Side-chain swaps in a minibinder against an HxlR-type helix-turn-helix protein

The surface this binder covers is mostly helical, a strip of proline, valine, leucine and threonine bordered by lysines and arginines. It belongs to an HTH hxlR-type domain-containing protein from unclassified Acidobacteriota, and the sequence may be just one domain. Every structure and change in binding here is predicted, not measured.

Target: MRLSECPVRPAIDVIEGKWKPILVNALKLRPLRFGQLQRHAPEATRKVLTEQLRELEEDQIVFRRTFGHAWEGVEYELTRYGRTLVPVLTLMAKWGKKHKKLMGPKKSLG

Starting binder, 80 residues: MKAKEARRELERLYKNMSPRAVDEIIRLLNQYLEESEQDDLTPVVPLLVELMMERDIEKSKKIVKKLIKEVEKLEKKEEQ

This is the structural model for those sequences.
């Protein structure tokens, strides 16, 4: 297998976005409303979060459900396909935790 | 959950493979991955993703057999 043929790039493209991994991880246990997802990404603007959820929907990772009247709420849920990202992200998170521990505390030179 | 418990449950479900058993295996392994303190879970994740994508029960059996072997290796590391 040559490096130019490595399929890691398509995987990165799906989760590329500041909040996409956080959104997928938040949805792993149950459907969530937009406000609940916002609490997992409090630094995200509503516009950015909405755009990233739409991108996940276009990639068939999540889908939207409406309850009652349209203004009352939208819930997001992982598709069956989207759930396959959960173990991938779990392993990435474990790797990231270990990496952070090996590098030690970062110092700000700011 | 420890690798020994996960392996025993995998083997129990493998004896009578069905779409329901596959769903139970997927849930079991996702729980194991989240809870495990093992250093190297890398061999498990690709097989689990493959199982989650597979629609053919006979191919699923082959994948689960490979998963059992990988969990056995993790079990032995826990027993050292």
């Amino acid at each position: 297998m040559r490096l130019s043929e490595c399929p890691v790039r398509p995987a990165i493209d799906v989760i590329e976005g500041k909040w996409k991994p956080i959104l997928v991880n938040a949805l792993k246990l149950r459907p969530l409303r937009f406000g609940q997802l916002q609490r997992h990404a409090p630094e995200a603007t509503r516009k950015v979060l909405t755009e990233q959820l739409r991108e996940l929907e276009e990639d068939q990772i999540v889908f939207r459900r409406t309850f009652g009247h349209a203004w009352e709420g939208v819930e997001y849920e992982l598709t069956r396909y989207g759930r396959t990202l959960v173990p991938v992200l779990t392993l990435m998170a474990k790797w990231g935790k270990k990496h952070k521990k090996l590098m030690g505390p970062k110092k700000s030179l700011g | 959950m420890k690798a020994k418990e996960a392996r025993r449950e995998l083997e129990r479900l493998y004896k009578n493979m069905s779409p329901r058993a596959v769903d139970e295996i997927i849930r079991l392994l996702n729980q194991y991955l989240e809870e495990s303190e093992q250093d190297d879970l890398t061999p498990v994740v690709p097989l689990l993703v493959e199982l989650m994508m597979e629609r053919d029960i006979e191919k699923s059996k082959k994948i689960v057999k490979k998963l059992i072997k990988e969990v056995e290796k993790l079990e032995k590391k826990e027993e050292q």

At the outset, the binder's Leu33, on its second helix, and Leu41, Val45, Leu48, Val49, Met52 and Met53, on its third, cover the target's strip from Thr84 to Leu91. Binder Glu34 and Asp39 pair with target Lys28 and Lys98. Each candidate carries swaps in the binder and is compared with the incumbent, the best design so far.

1. Binding by the Glu34 to Arg candidate is predicted to resemble that of the incumbent, which stays. This second-helix position trades a salt bridge with target Lys28 for a like charge beside it. That ought to hurt, so I infer the bridge is worth little, perhaps because water competes for it.

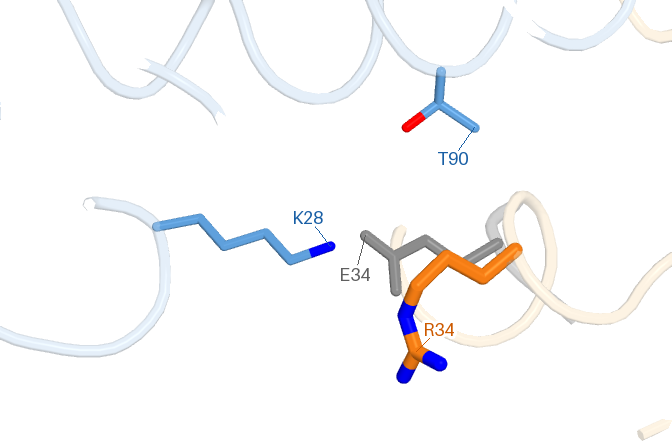
Glu34 to Arg near target Lys28 and Thr90, with the old side chain gray, the new one orange and target residues blue. Each close-up shows one of several predicted models, with close polar atoms joined by dashes; some don't hold up in repeat predictions, and the text doesn't count them.

2. Given Leu41 to Asn, the candidate is expected to fall short of the incumbent in binding. On the third helix, leucine lies against target Leu91 and Lys94; with asparagine, the binder cannot be placed reliably. A small amide is probably a poor partner for a leucine and the carbon stem of a lysine.

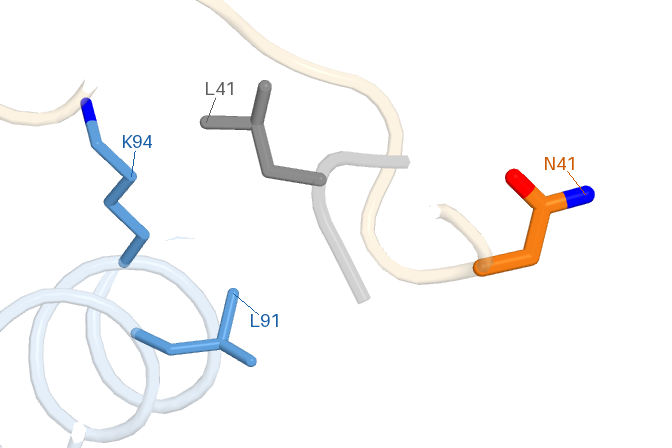
Leu41 to Asn, laid onto the earlier design's pose, with target Leu91 and Lys94.

3. Introducing Leu33 to Lys and Asp39 to Gln lowers the predicted affinity. Leu33 rests on target Pro87 and makes a backbone hydrogen bond to Lys94, while Asp39, in a loop, pairs with Lys98. The candidate's docking is uncertain. Both swaps make the binder more positive beside a basic surface, and either could be responsible.

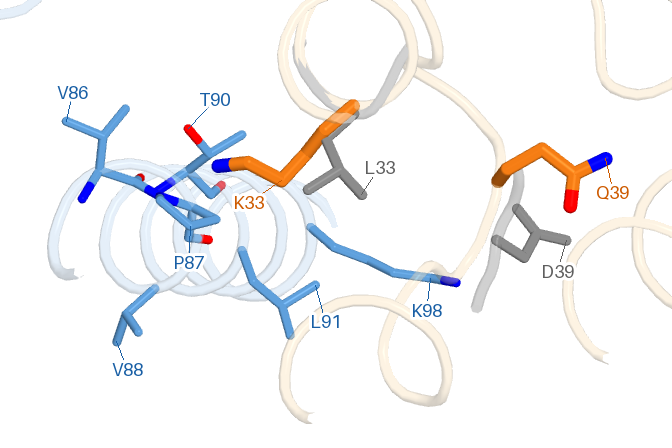
Leu33 to Lys and Asp39 to Gln, laid onto the earlier design's pose, with target Pro87, Leu91, Lys98 and neighbors.

4. The computed effect of Met52 to Asn with Glu54 to Lys is unfavorable for binding. Met52, on the third helix, spans target Arg83, Thr84 and Pro87, whereas loop residue Glu54 only grazes Arg80. No dependable binding mode emerges. I suspect the loss of methionine's long nonpolar chain, though the added positive charge may contribute.

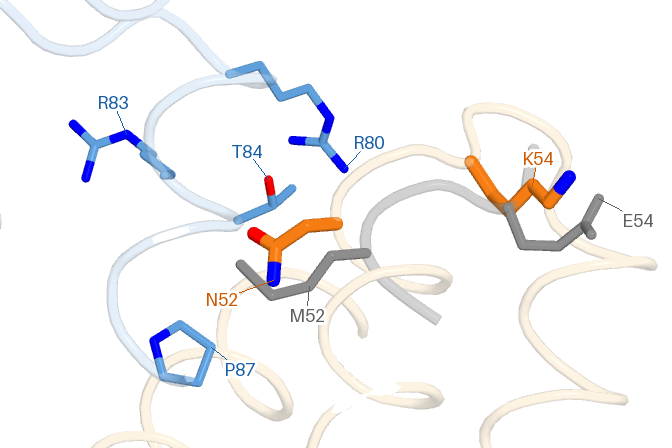
Met52 to Asn and Glu54 to Lys, with target Arg80, Arg83, Thr84 and Pro87.

5. Compared with the incumbent, the binder carrying Asp39 to Ile and Leu48 to Lys shows a predicted loss of affinity. Isoleucine cannot form the salt bridge to target Lys98, and lysine brings a charge to the third-helix position that covers the Pro87 ring. The model leaves the binder's position unresolved, and the two costs cannot be separated.

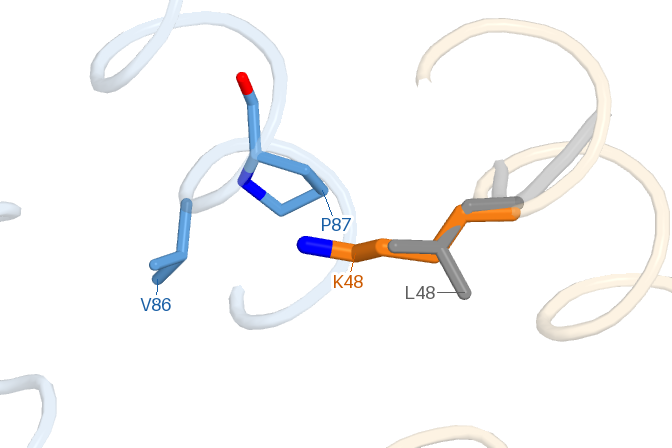
Leu48 to Lys, laid onto the earlier design's pose, with target Val86 and Pro87.

6. Following Leu33 to Tyr and Glu34 to Leu, modelled affinity decreases relative to the incumbent. The original pair meets target Pro87, Lys94 and Lys28; the new pair yields no trustworthy complex. Since position 34 tolerates arginine, crowding by the tyrosine ring is my guess, but neither swap is tested alone.

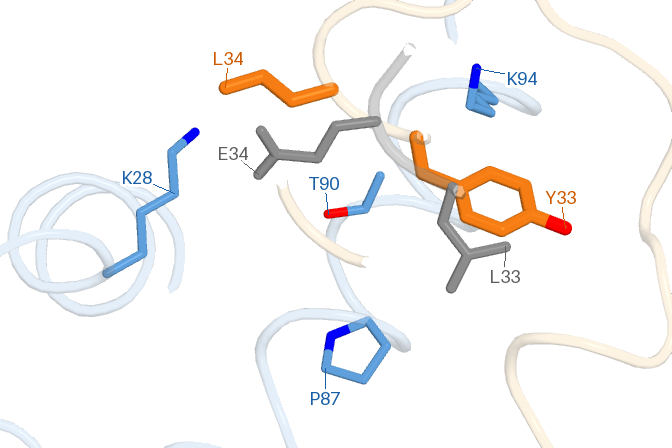
Leu33 to Tyr and Glu34 to Leu, with target Lys28, Pro87, Thr90 and Lys94.

7. Binding by the Val49 to Gln candidate is predicted to surpass that of the incumbent, and it takes over. Valine, on the third helix, simply leans on target Thr84. Glutamine keeps that contact and adds a hydrogen bond to the threonine's backbone. Its reach and polar tip plausibly explain the gain, which belongs to this swap alone.

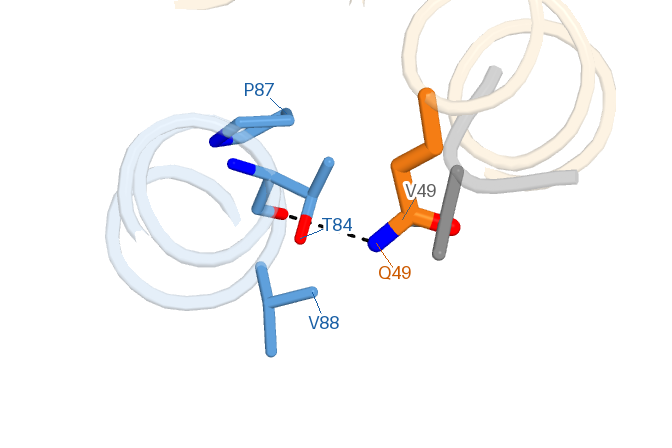
Val49 to Gln, with target Thr84, Pro87 and Val88.

8. Given Glu54 to Ser and Arg55 to Gln, the candidate is expected to roughly equal the incumbent in binding, so neither swap is kept. In this loop, serine brushes target Arg80 as lightly as glutamate does, while Gln55 replaces a like-charge approach to Arg80 with a snug contact. Any relief may be small, or offset by losing the nearby acid.

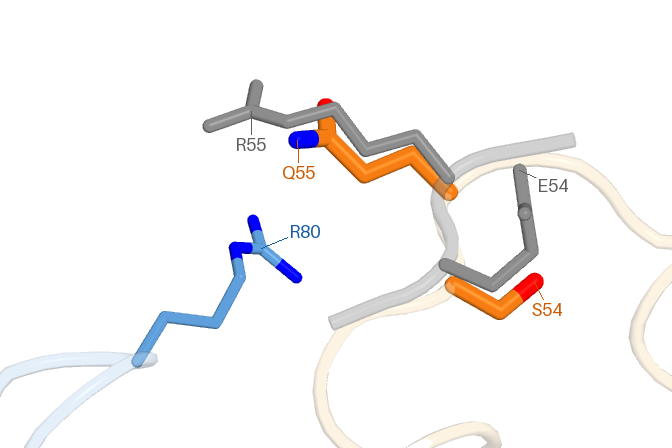
Glu54 to Ser and Arg55 to Gln, with target Arg80.

9. Introducing Asn30 to Met and Arg55 to Gln raises the predicted affinity greatly, making this the incumbent. On the second helix, Asn30 only skims target Val86 and Pro87, whereas methionine settles onto Val86. Gln55 again lies against Arg80. Elsewhere, binder Asp23 gains a salt bridge with target Arg83, and binder Arg27 a hydrogen bond to the backbone of target Leu29. Candidate 8 makes me suspect that methionine seats this helix better, although it is not isolated.

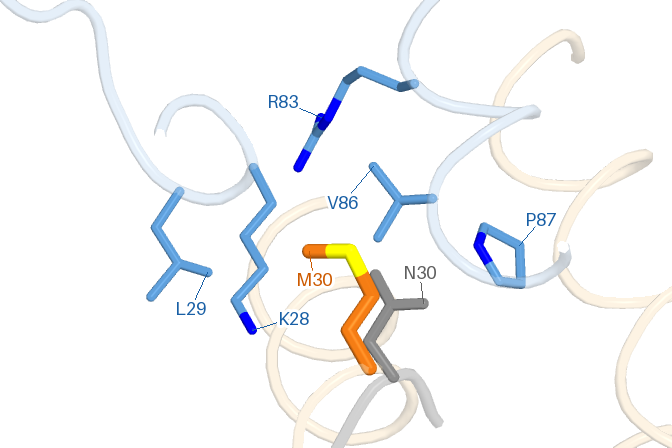
Asn30 to Met, with target Lys28, Leu29, Arg83, Val86 and Pro87.

10. The computed effect of Arg27 to Ala with Met30 to Asn is strongly unfavorable for binding. Alanine gives up both the hydrogen bond and the side-chain contact with target Leu29, and asparagine returns to skimming Val86 and Pro87. Binder Asp23 also loses target Arg83. These second-helix contacts seem to support one another, though the blame cannot be divided.

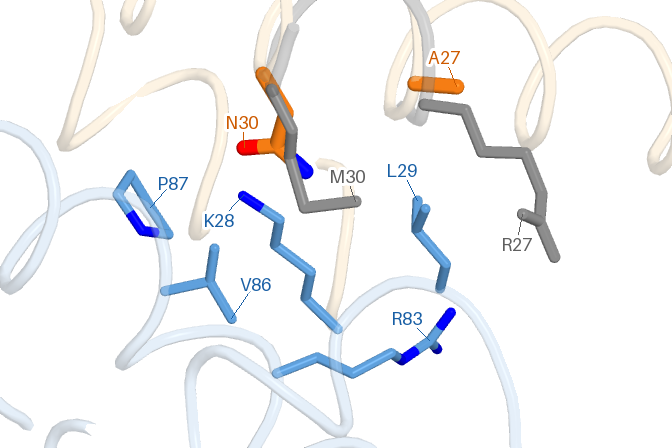
Arg27 to Ala and Met30 to Asn, with target Lys28, Leu29, Arg83, Val86 and Pro87.

11. Compared with the incumbent, the binder carrying Glu34 to Tyr and Met52 to His shows a large predicted loss of affinity. In the incumbent, Glu34 pairs with target Lys28 and makes a backbone hydrogen bond to Lys94, and Met52 covers Arg83, Thr84 and Pro87. The candidate finds no convincing placement. Histidine, like asparagine, may be too short and polar for position 52, but tyrosine could share the fault.

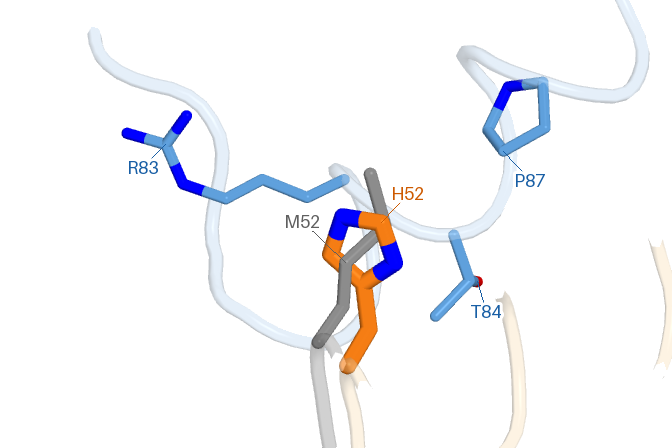
Met52 to His, with target Arg83, Thr84 and Pro87.

12. Following Leu48 to Ile and Gln49 to Arg, modelled affinity decreases sharply from the incumbent's. Arginine keeps the bond to the backbone of target Thr84, adds another to that residue and reaches Val88. Isoleucine, however, nearly loses Pro87, which binder Met30 now touches, and the binder's Asp23 salt bridge and Arg27 hydrogen bond disappear. The binder may have shifted, with local gains failing to pay for distant losses.

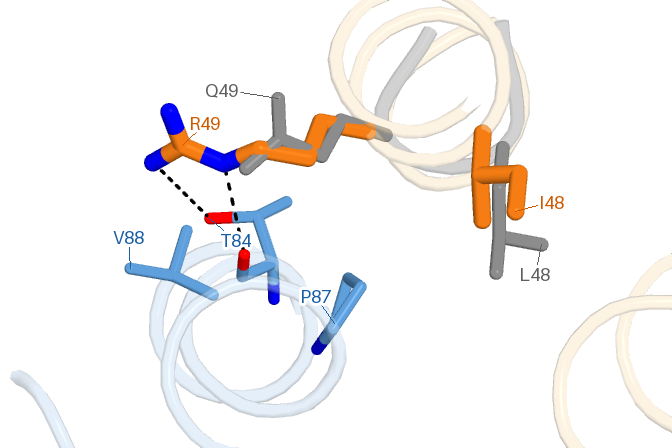
Leu48 to Ile and Gln49 to Arg, with target Thr84, Pro87 and Val88.

13. Binding by the candidate with Asp23 to Glu and Pro46 to Met is predicted to surpass that of the incumbent, and both swaps carry forward. Glu23 keeps the salt bridge with target Arg83, which binder Arg27 now also approaches despite their like charge. Neither residue at position 46 touches the target consistently. The contacts do not explain the gain; a longer acid may pair more comfortably, or removing proline may steady the third helix.

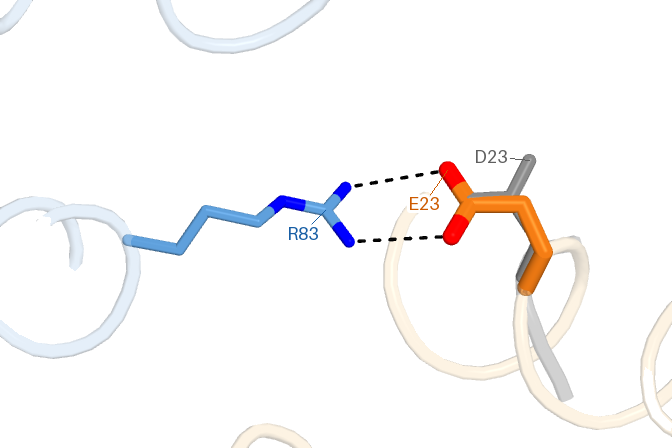
Asp23 to Glu, with target Arg83.

14. Given Leu33 to Phe and Glu35 to Leu, the candidate is expected to fall far short of the incumbent in binding. Phenylalanine keeps the backbone hydrogen bond to target Lys94 and contacts Pro87, which leucine by now does not. Next door, Leu35 loses glutamate's faint touch on Lys94. These contacts hardly account for the drop, though ring bulk or the missing negative charge might.

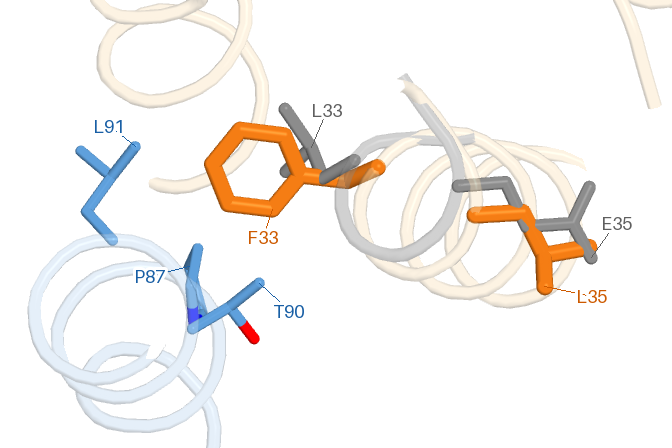
Leu33 to Phe and Glu35 to Leu, with target Pro87, Thr90 and Leu91.

15. Introducing Glu23 to Gln and Leu48 to Ile lowers the predicted affinity greatly. The neutral amide lets go of target Arg83, and isoleucine comes away from Pro87, which binder Met30 again picks up. Binder Arg27 and Met53 also lose side-chain contact with target Leu29 and Tyr81, respectively. As in candidate 12, isoleucine's early branching seems to leave it short of the proline, but the lost salt bridge may matter as much.

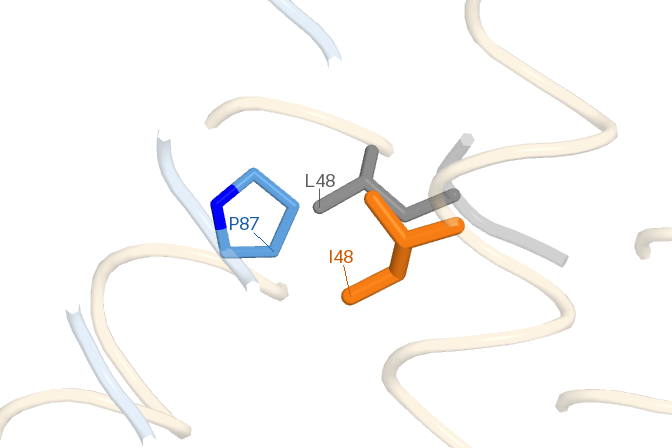
Leu48 to Ile, with target Pro87.

16. The computed effect of Ser36 to Asn with Leu41 to Phe is strongly unfavorable for binding. Ser36, in a loop, makes a backbone hydrogen bond to target Lys94, and Leu41 nestles against Leu91 and Lys94. The candidate's orientation is in doubt. Taken with candidate 2, this hints that position 41 needs leucine's shape as well as its greasiness, although Asn36 could be disturbing the loop.

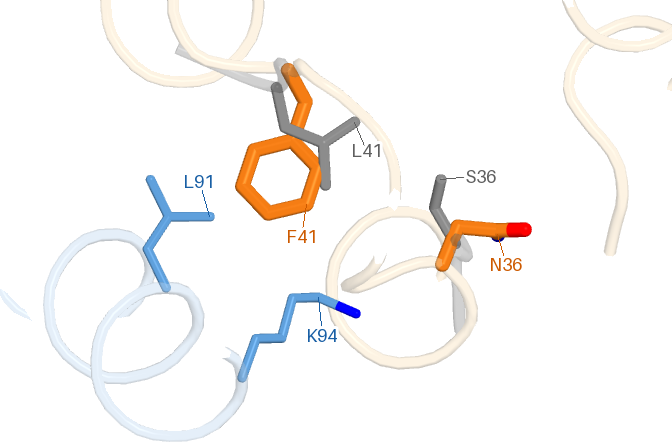
Ser36 to Asn and Leu41 to Phe, laid onto the earlier design's pose, with target Leu91 and Lys94.

The best design overall is candidate 13, carrying Asp23 to Glu, Asn30 to Met, Pro46 to Met, Val49 to Gln and Arg55 to Gln. It is predicted to bind far better than the starting binder, through a confidently modelled interface.

Final binder: MKAKEARRELERLYKNMSPRAVEEIIRLLMQYLEESEQDDLTPVVMLLQELMMEQDIEKSKKIVKKLIKEVEKLEKKEEQ

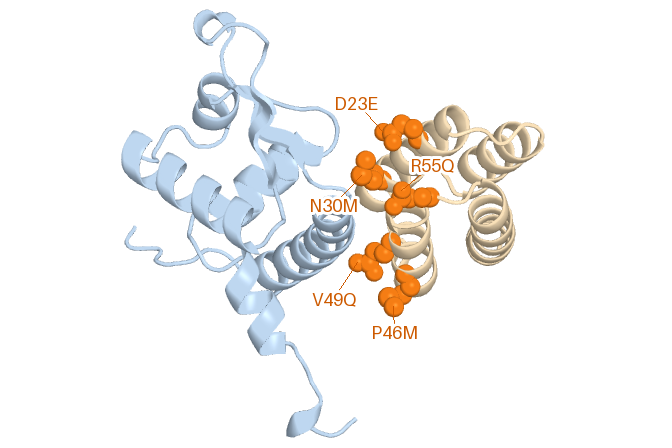
The final complex, target pale blue and binder pale orange, with side chains that differ from the start as orange spheres.

For this target, the predictions favor a binder with a nonaromatic, nonpolar center: Leu41 against target Leu91, Val45 and Leu48 over Pro87, Met52 and Met53 around Thr84, and Met30 on Val86. Around it they favor a glutamine at 49 to reach the backbone of target Thr84, an acid at 23 for Arg83, and an arginine at 27 for Leu29. Neutral Gln55 by target Arg80, Asp39 by Lys98 and the backbone bonds to Lys94 complete the rim, while the charge at 34 seems to matter little.

They disfavor asparagine at 41 and, on evidence from paired swaps only, rings at 33 or 41, lysine at 33 or 48, isoleucine at 48, and shorter polar residues at 52. Extra local contacts are not enough in these models, especially when the second helix loses its hold on the target.